# Mutating a minibinder against a Paraburkholderia ACT domain-containing protein

The target is an ACT domain-containing protein from Paraburkholderia.

Target sequence: MLQSTATPATVAPRGLRSPASSAPSAPVRVPLVTLDVTVPGTSSTTGRRALQAALGKNLRLYVVTIDKRNERITFRVEVISRTLDEVIGALARALDRAILGRAVESVIRQPRDFSLGR

Starting minibinder: DNYLEFKFNDDGTAYLRIGGKTYYITPKNFKKYIKELEKIAKKLKKEDLDMYFDLEDVLEVLESVYLQ

The predicted pose of the binder on its target:
């Protein structure tokens, strides 16, 4: 059973298991990378778009901290089907002054609709 | 004006300061705040689009965590 291997605080535990999954697809196991990324700025939209541009699809992210006084916004980033090294490399190339925090790599069953809800 | 500060804690609680008001949010009390925060978001959409998008990002995470 796969539940404990993907316990990095996934924020969408239910609504992303659609009823359509009652016709089971073969389970595919993919890496899941979860990490916190702090970017400079005062706009979560700007930060989100920069992360989306850096990491592409198979990305889910959500804001963890907005600190407009210190101009820092932290996102929790979840990426599937890429390794931790690949994710860190992409962030380092794309983001100039990002601070990378806690990172966890695990293995999960690939969800049908992992991508962002918006 | 910096009226928005947000922190989501590892223990599942959250802190939100917006418009001079502070919300200490837990899984048990989020439901009583959701309508008020949605009203604030509607007002921000007309008055401060950057803060509107910031609040919408906050609400997305809180709804994802607290509403099943």
């Amino acid at each position: 059973m796969l539940q404990s291997t993907a316990t990095p605080a996934t924020v969408a535990p239910r609504g992303l298991r659609s009823p359509a999954s009652s016709a089971p697809s073969a389970p595919v196991r993919v890496p899941l990378v979860t990490l916190d990324v702090t970017v400079p700025g005062t706009s979560s939209t700007t930060g989100r778009r920069a992360l989306q541009a850096a990491l592409g699809k198979n990305l889910r992210l959500y804001v963890v901290t907005i600190d407009k006084r210190n101009e820092r916004i932290t996102f929790r980033v979840e990426v599937i089907s890429r390794t931790l090294d690949e994710v860190i490399g992409a962030l380092a190339r794309a983001l100039d002054r990002a601070i990378l925090g806690r990172a966890v790599e695990s293995v999960i069953r690939q969800p049908r609709d992992f991508s962002l809800g918006r | 004006d910096n009226y928005l500060e947000f922190k989501f804690n590892d223990d599942g609680t959250a802190y939100l300061r917006i418009g001079g008001k502070t919300y200490y949010i837990t899984p048990k009390n989020f439901k009583k705040y959701i309508k008020e925060l949605e009203k604030i978001a509607k007002k921000l959409k007309k008055e401060d689009l950057d803060m509107y998008f910031d609040l919408e990002d906050v609400l997305e995470v809180l709804e994802s965590v607290y509403l099943q």

All structures and binding outcomes here are predictions, with no affinity measurements behind them.

## Round 1: D50E

D50E, in the binder's second helix, is predicted to boost binding. Asp50 has no steady partner, whereas Glu50 hydrogen-bonds to target Thr42, rests against Thr42 and Ser43, and forms a salt bridge with Lys68. The extra methylene probably brings the carboxylate within reach. Binder Tyr3 also picks up target Arg69. The mutation is carried forward.

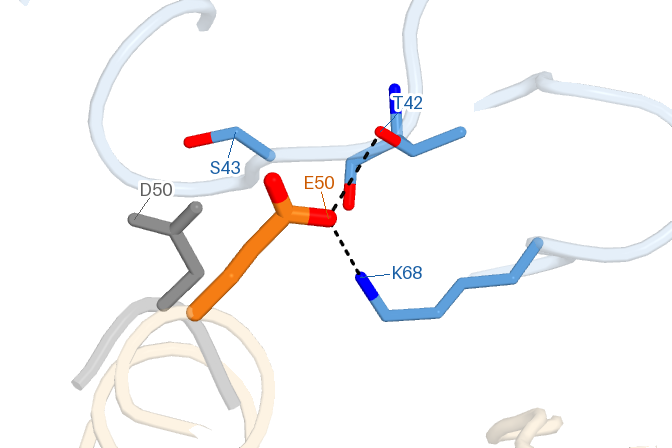
D50E beside target Thr42, Ser43 and Lys68, with the old side chain in gray, the new one in orange and target residues in blue. Dashes in these pictures mark polar contacts in a single prediction; some don't hold up in repeat predictions, and the text doesn't count them.

## Round 2: L4M

With L4M, in the binder's first strand, computed binding goes up. Like leucine, methionine lies against target Ile66 and Lys68 and makes a backbone hydrogen bond with Lys68. Its flexible, unbranched chain may fit more comfortably, but the unchanged contacts do not explain the gain. Met4 joins Glu50 in the running best.

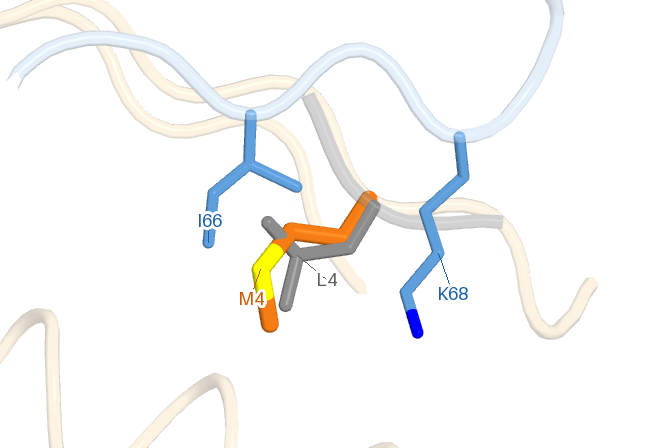
L4M with target Ile66 and Lys68.

## Round 3: F8K/E50F

F8K/E50F scores far below the running best, and the binder can no longer be placed reliably. In the first strand, Phe8 had lain against target Val64 and bonded to its backbone. Lysine there brings positive charge toward an arginine-rich target, while phenylalanine at 50 cannot bridge to target Lys68. Either mutation could be responsible, and neither is kept.

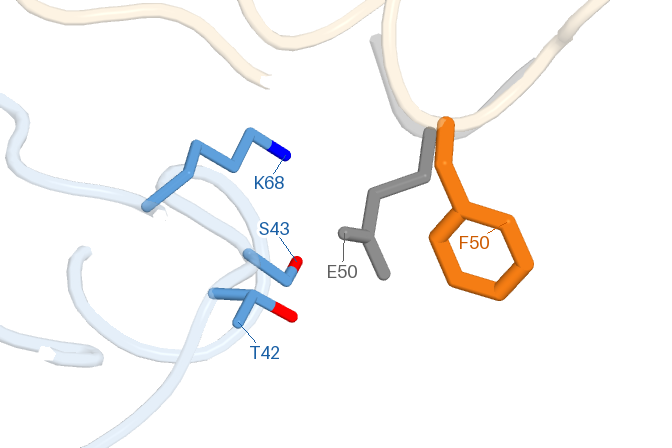
E50F, with the variant laid onto the earlier design's pose, near target Thr42, Ser43 and Lys68.

## Round 4: M4Q/E50Y

The calculation strongly disfavors M4Q/E50Y, again leaving the binding mode uncertain. Glutamine puts a polar amide where Met4 met the target's hydrophobic Ile66, and tyrosine replaces the carboxylate that paired with target Lys68. Losing Glu50 is the common thread with the previous round, although neither pair isolates it.

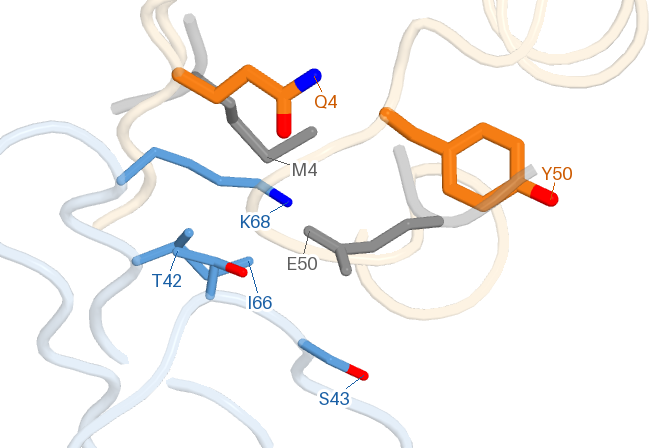
M4Q/E50Y, laid onto the earlier design's pose, with target Thr42, Ser43, Ile66 and Lys68.

## Round 5: E50K/V61I

E50K/V61I, both in the second helix, gives a large predicted loss. Lys50 keeps none of the glutamate's contacts with target Thr42, Ser43 and Lys68, while Ile61 touches target Tyr62 just as valine does. Reversing the charge near Lys68 is the likelier cause, though a cost from the larger isoleucine cannot be excluded.

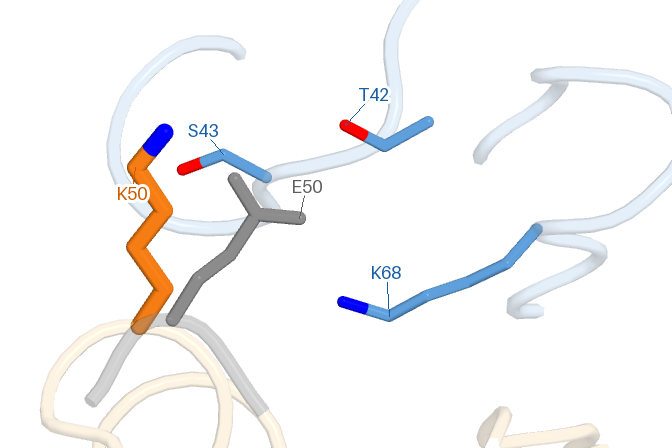
E50K with target Thr42, Ser43 and Lys68.

## Round 6: D54E

Computed binding goes down sharply with D54E, in the second helix. Asp54 hydrogen-bonds to both the backbone and the side chain of target Ser44 and forms a salt bridge with Lys68. Glutamate keeps the backbone bond and the bridge but loses the hydroxyl. Although binder Glu50 gains a bond to target Ser43, Met4 loses its hold on target Ile66 and Lys68. I suspect the longer side chain crowds this spot and unseats the binder's strand.

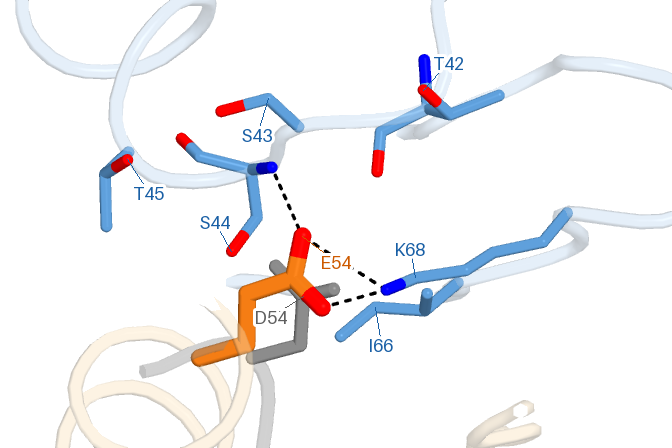
D54E among target Ser44, Lys68 and their neighbors Thr42, Ser43, Thr45 and Ile66.

## Round 7: V61T

V61T scores level with the running best. Threonine, much the same shape as valine, keeps the contact with target Tyr62, and it also touches Val63 and hydrogen-bonds to its backbone. Binder Glu50 meanwhile fits less closely against target Thr42. The new bond may only repay the cost of stripping water from a hydroxyl. Val61 stays in the running best.

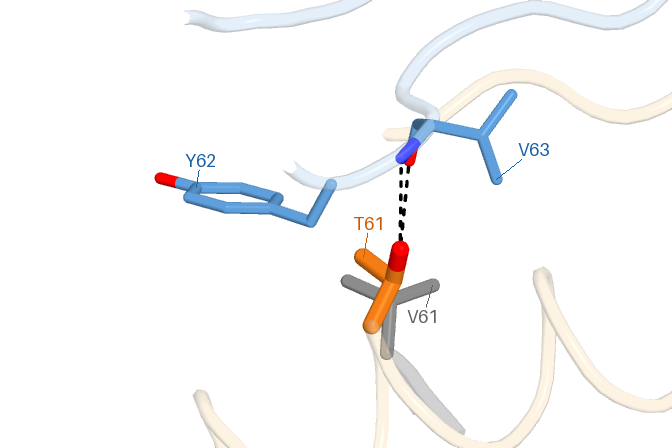
V61T with target Tyr62 and Val63.

## Round 8: F53I

F53I, in the second helix, is predicted to diminish binding greatly. Both side chains only graze target Ser44 and Thr45, so direct contacts explain little. However, binder Glu50 loses its salt bridge to target Lys68. Perhaps the aromatic ring helps seat the helix in a way that β-branched isoleucine cannot.

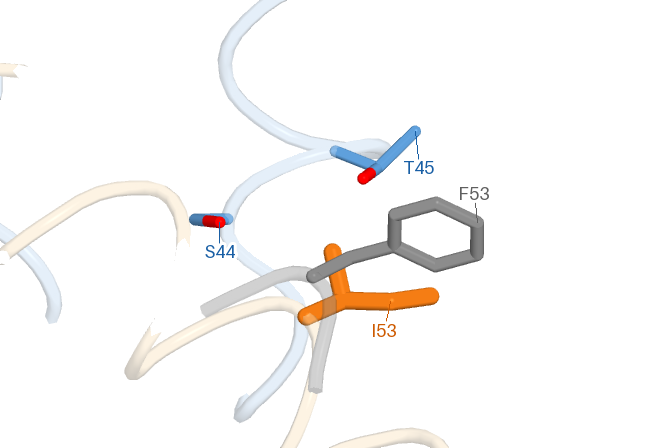
F53I near target Ser44 and Thr45.

## Round 9: E50D

E50D scores below the running best. Back at aspartate, position 50 loses target Thr42, Ser43 and Lys68 and finds no lasting replacement. The charge is the same, so this reversal of the first round supports the idea that the acid needs glutamate's reach.

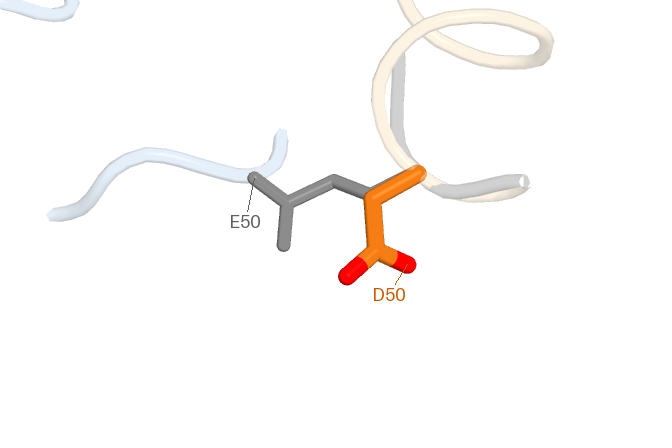
E50D, with the old binder laid onto the new pose and no target residue close enough to be drawn.

## Round 10: D10Y

D10Y, in the loop after the binder's first strand, brings a predicted loss. Asp10 forms salt bridges with target Arg76 and Arg102. Tyrosine leans on Arg76 and hydrogen-bonds to it and to target Asp36, but these neutral interactions apparently fall short of an acid paired with arginines.

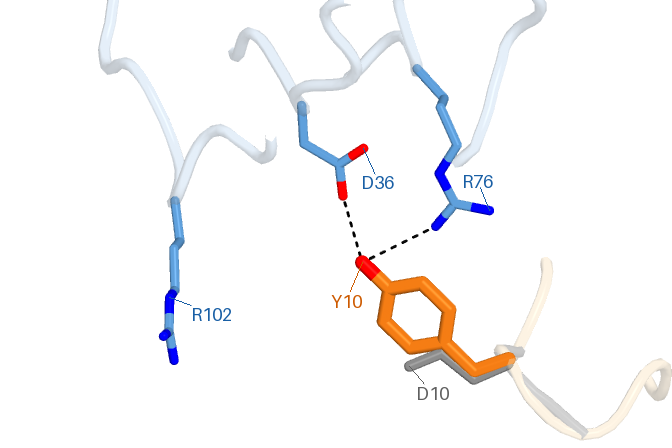
D10Y with target Asp36, Arg76 and Arg102.

## Round 11: M51F

M51F, in the second helix, is disfavored by the calculation. Met51 only brushes target Lys68, and phenylalanine presses more firmly against it. But neighboring Glu50 gives up its salt bridge with Lys68 and its contacts with target Thr42, hydrogen-bonding to Ser43 instead. The ring seems to gain its own contact at the expense of a more useful polar network.

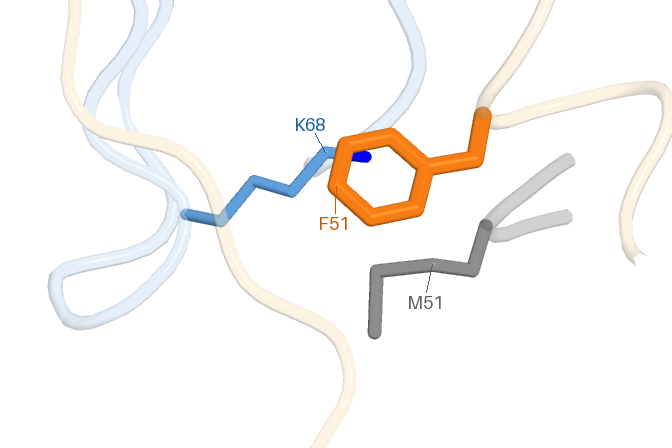
M51F against target Lys68.

## Round 12: F6E/M51Q

For F6E/M51Q, computed binding drops steeply and no trustworthy complex emerges. Phe6, in the first strand, had covered the target strand from Val63 to Ile66 and made a backbone hydrogen bond with Ile66. A carboxylate should suit that largely hydrophobic surface poorly. Met51 has only a light contact with target Lys68 to lose, so I suspect F6E, but the two are not separated.

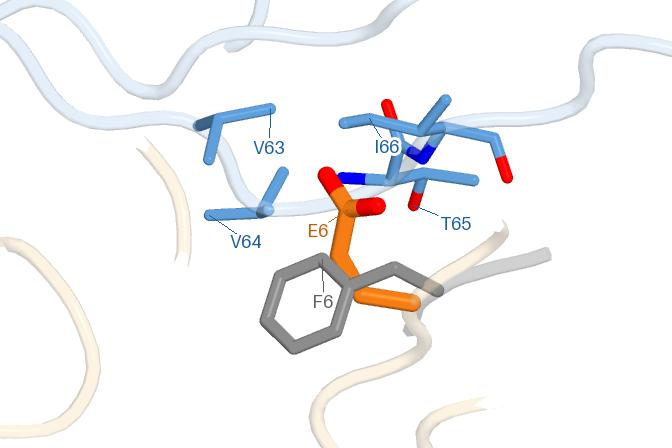
F6E, laid onto the earlier design's pose, over target Val63, Val64, Thr65 and Ile66.

## Round 13: V61T/S64H

V61T/S64H, toward the end of the second helix, yields a predicted gain. Thr61 trades valine's contact with target Tyr62 for a hydrogen bond to the Val63 backbone. Binder Ser64 had no steady partner, but His64 lays its ring against Tyr62. Glu50 again eases away from target Thr42. Since V61T alone was neutral, histidine probably supplies the gain, possibly with threonine's help. Both mutations enter the running best.

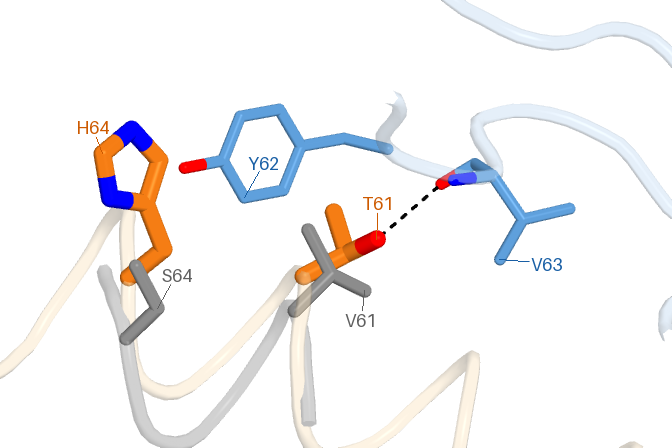
V61T/S64H with target Tyr62 and Val63.

## Round 14: D57K

D57K scores far below the new running best. Asp57, in the second helix, nestles against target Ser44, hydrogen-bonds to it and forms a salt bridge with Arg48. Lysine abandons these interactions and sets a positive charge beside Arg48, which probably repels it. A new contact with target Val63 and a hydrogen bond from binder His64 to target Tyr62 do not compensate.

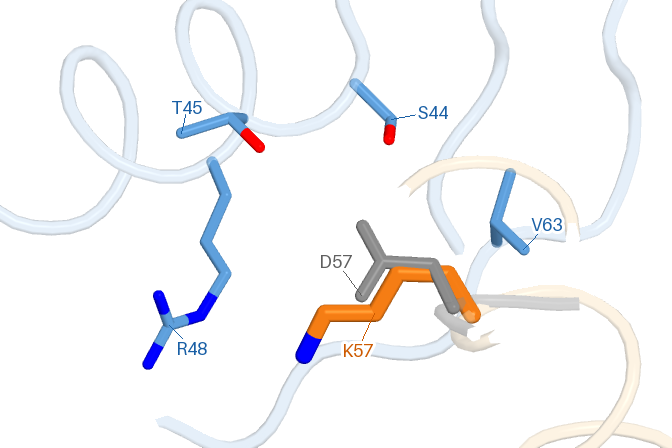
D57K with target Ser44, Thr45, Arg48 and Val63.

## Round 15: L59I

Computed binding is essentially unchanged by L59I. Neither side chain at this second-helix position makes steady contact with the target, so a conservative swap plausibly matters little. A hydrogen bond appears between binder His64 and target Tyr62 without evident benefit, and Leu59 is retained.

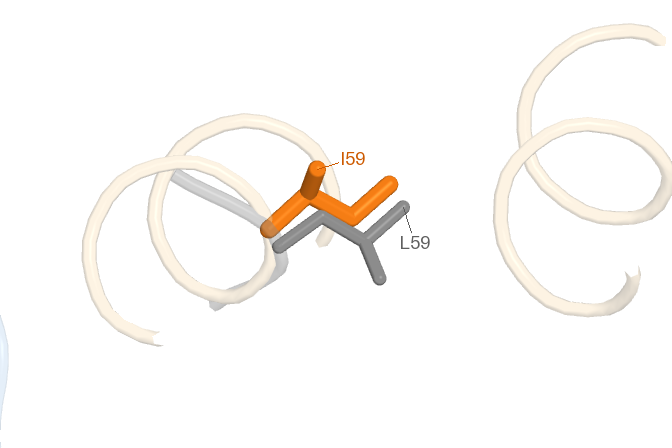
L59I, with no target residue close enough to be drawn.

## Round 16: F8E

The calculation is indifferent to F8E. Glutamate keeps the backbone hydrogen bond with target Val64 and exchanges the ring's contact with that residue for a salt bridge to Arg76. Binder Glu60 gains target Arg48 and Tyr62, while Phe6 loses Thr65. These changes seem to cancel, suggesting that position 8 does not require a ring. The running best keeps Phe8.

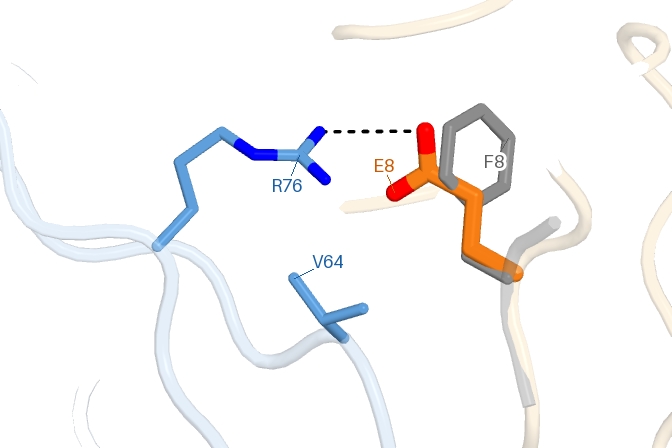
F8E with target Val64 and Arg76.

## Round 17: K7F

K7F, in the first strand, produces neither a predicted gain nor a loss. Lysine and phenylalanine alike only skim target Val64 and Thr65, so the ring finds little to bury. Binder Glu60 and Thr61 settle against target Tyr62 and Val63, respectively, while Phe8 loses its backbone bond to Val64 and Asp57 loosens against Ser44. The mutation is not adopted.

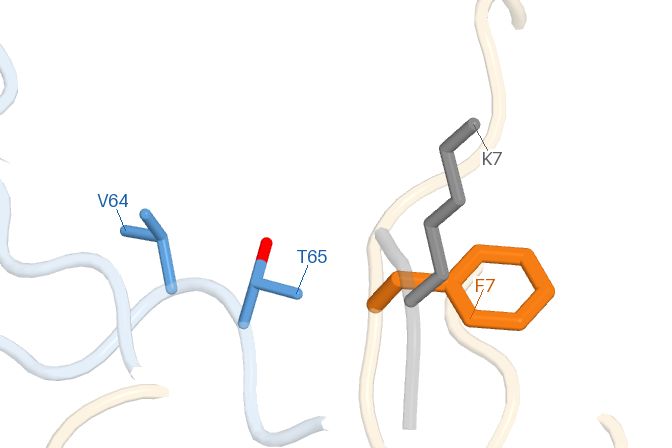
K7F near target Val64 and Thr65.

## Round 18: D54T

D54T scores about even with the running best. Threonine sits against target Ser44 and keeps the bond to its backbone, but loses the bond to its hydroxyl and the salt bridge with Lys68. Nearby contacts reshuffle: binder Tyr3 and Glu5 now touch Lys68, and Met51 leaves it. Set beside D54E, this suggests that compactness matters more than charge here. Asp54 stays.

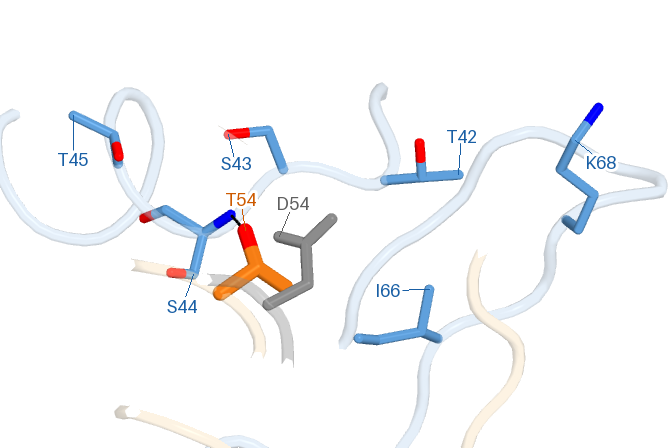
D54T among target Ser44, Lys68 and their neighbors Thr42, Ser43, Thr45 and Ile66.

## The final design

The best design overall is the one from round 13. It carries L4M/D50E/V61T/S64H, scores far above the start and has a confidently predicted interface.

Final sequence: DNYMEFKFNDDGTAYLRIGGKTYYITPKNFKKYIKELEKIAKKLKKEDLEMYFDLEDVLETLEHVYLQ

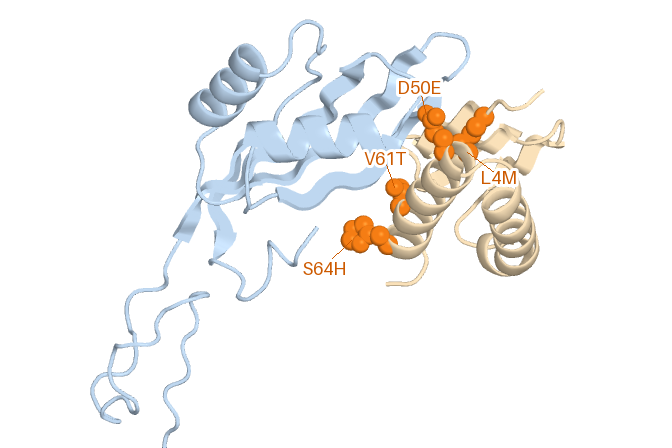
The final complex, with the target in pale blue, the binder in pale orange and the side chains that differ from the start as orange spheres.

## What this target wants from a binder

The predictions favor a binder strand paired with the target's strand, with backbone hydrogen bonds from binder positions 6 and 8 to target Ile66 and Val64. Hydrophobic side chains appear to suit this surface: Met4 against Ile66, and Phe6 across Val63 to Ile66. Position 8 accepts either phenylalanine or glutamate.

Around that strand, the calculation favors acids facing the target's basic residues: Asp10 near Arg76, Asp57 between Ser44 and Arg48, and Glu50 near Ser43 and Lys68. Glu50 outperforms aspartate, although its main contact in the final model is with Ser43, so its salt bridge may be intermittent. Position 54 favors a short polar side chain, aspartate or threonine, that bonds to the Ser44 backbone. Farther along the helix, His64 against target Tyr62 is favored, as tested alongside Thr61.

The predictions argue against positive charge at binder position 57 and probably 50, extra length at 54, and aromatic rings replacing Asp10 or Met51. Phe53 is best left in place despite its slight contact with the target. The swaps tried at positions 7 and 59 make little difference to computed binding.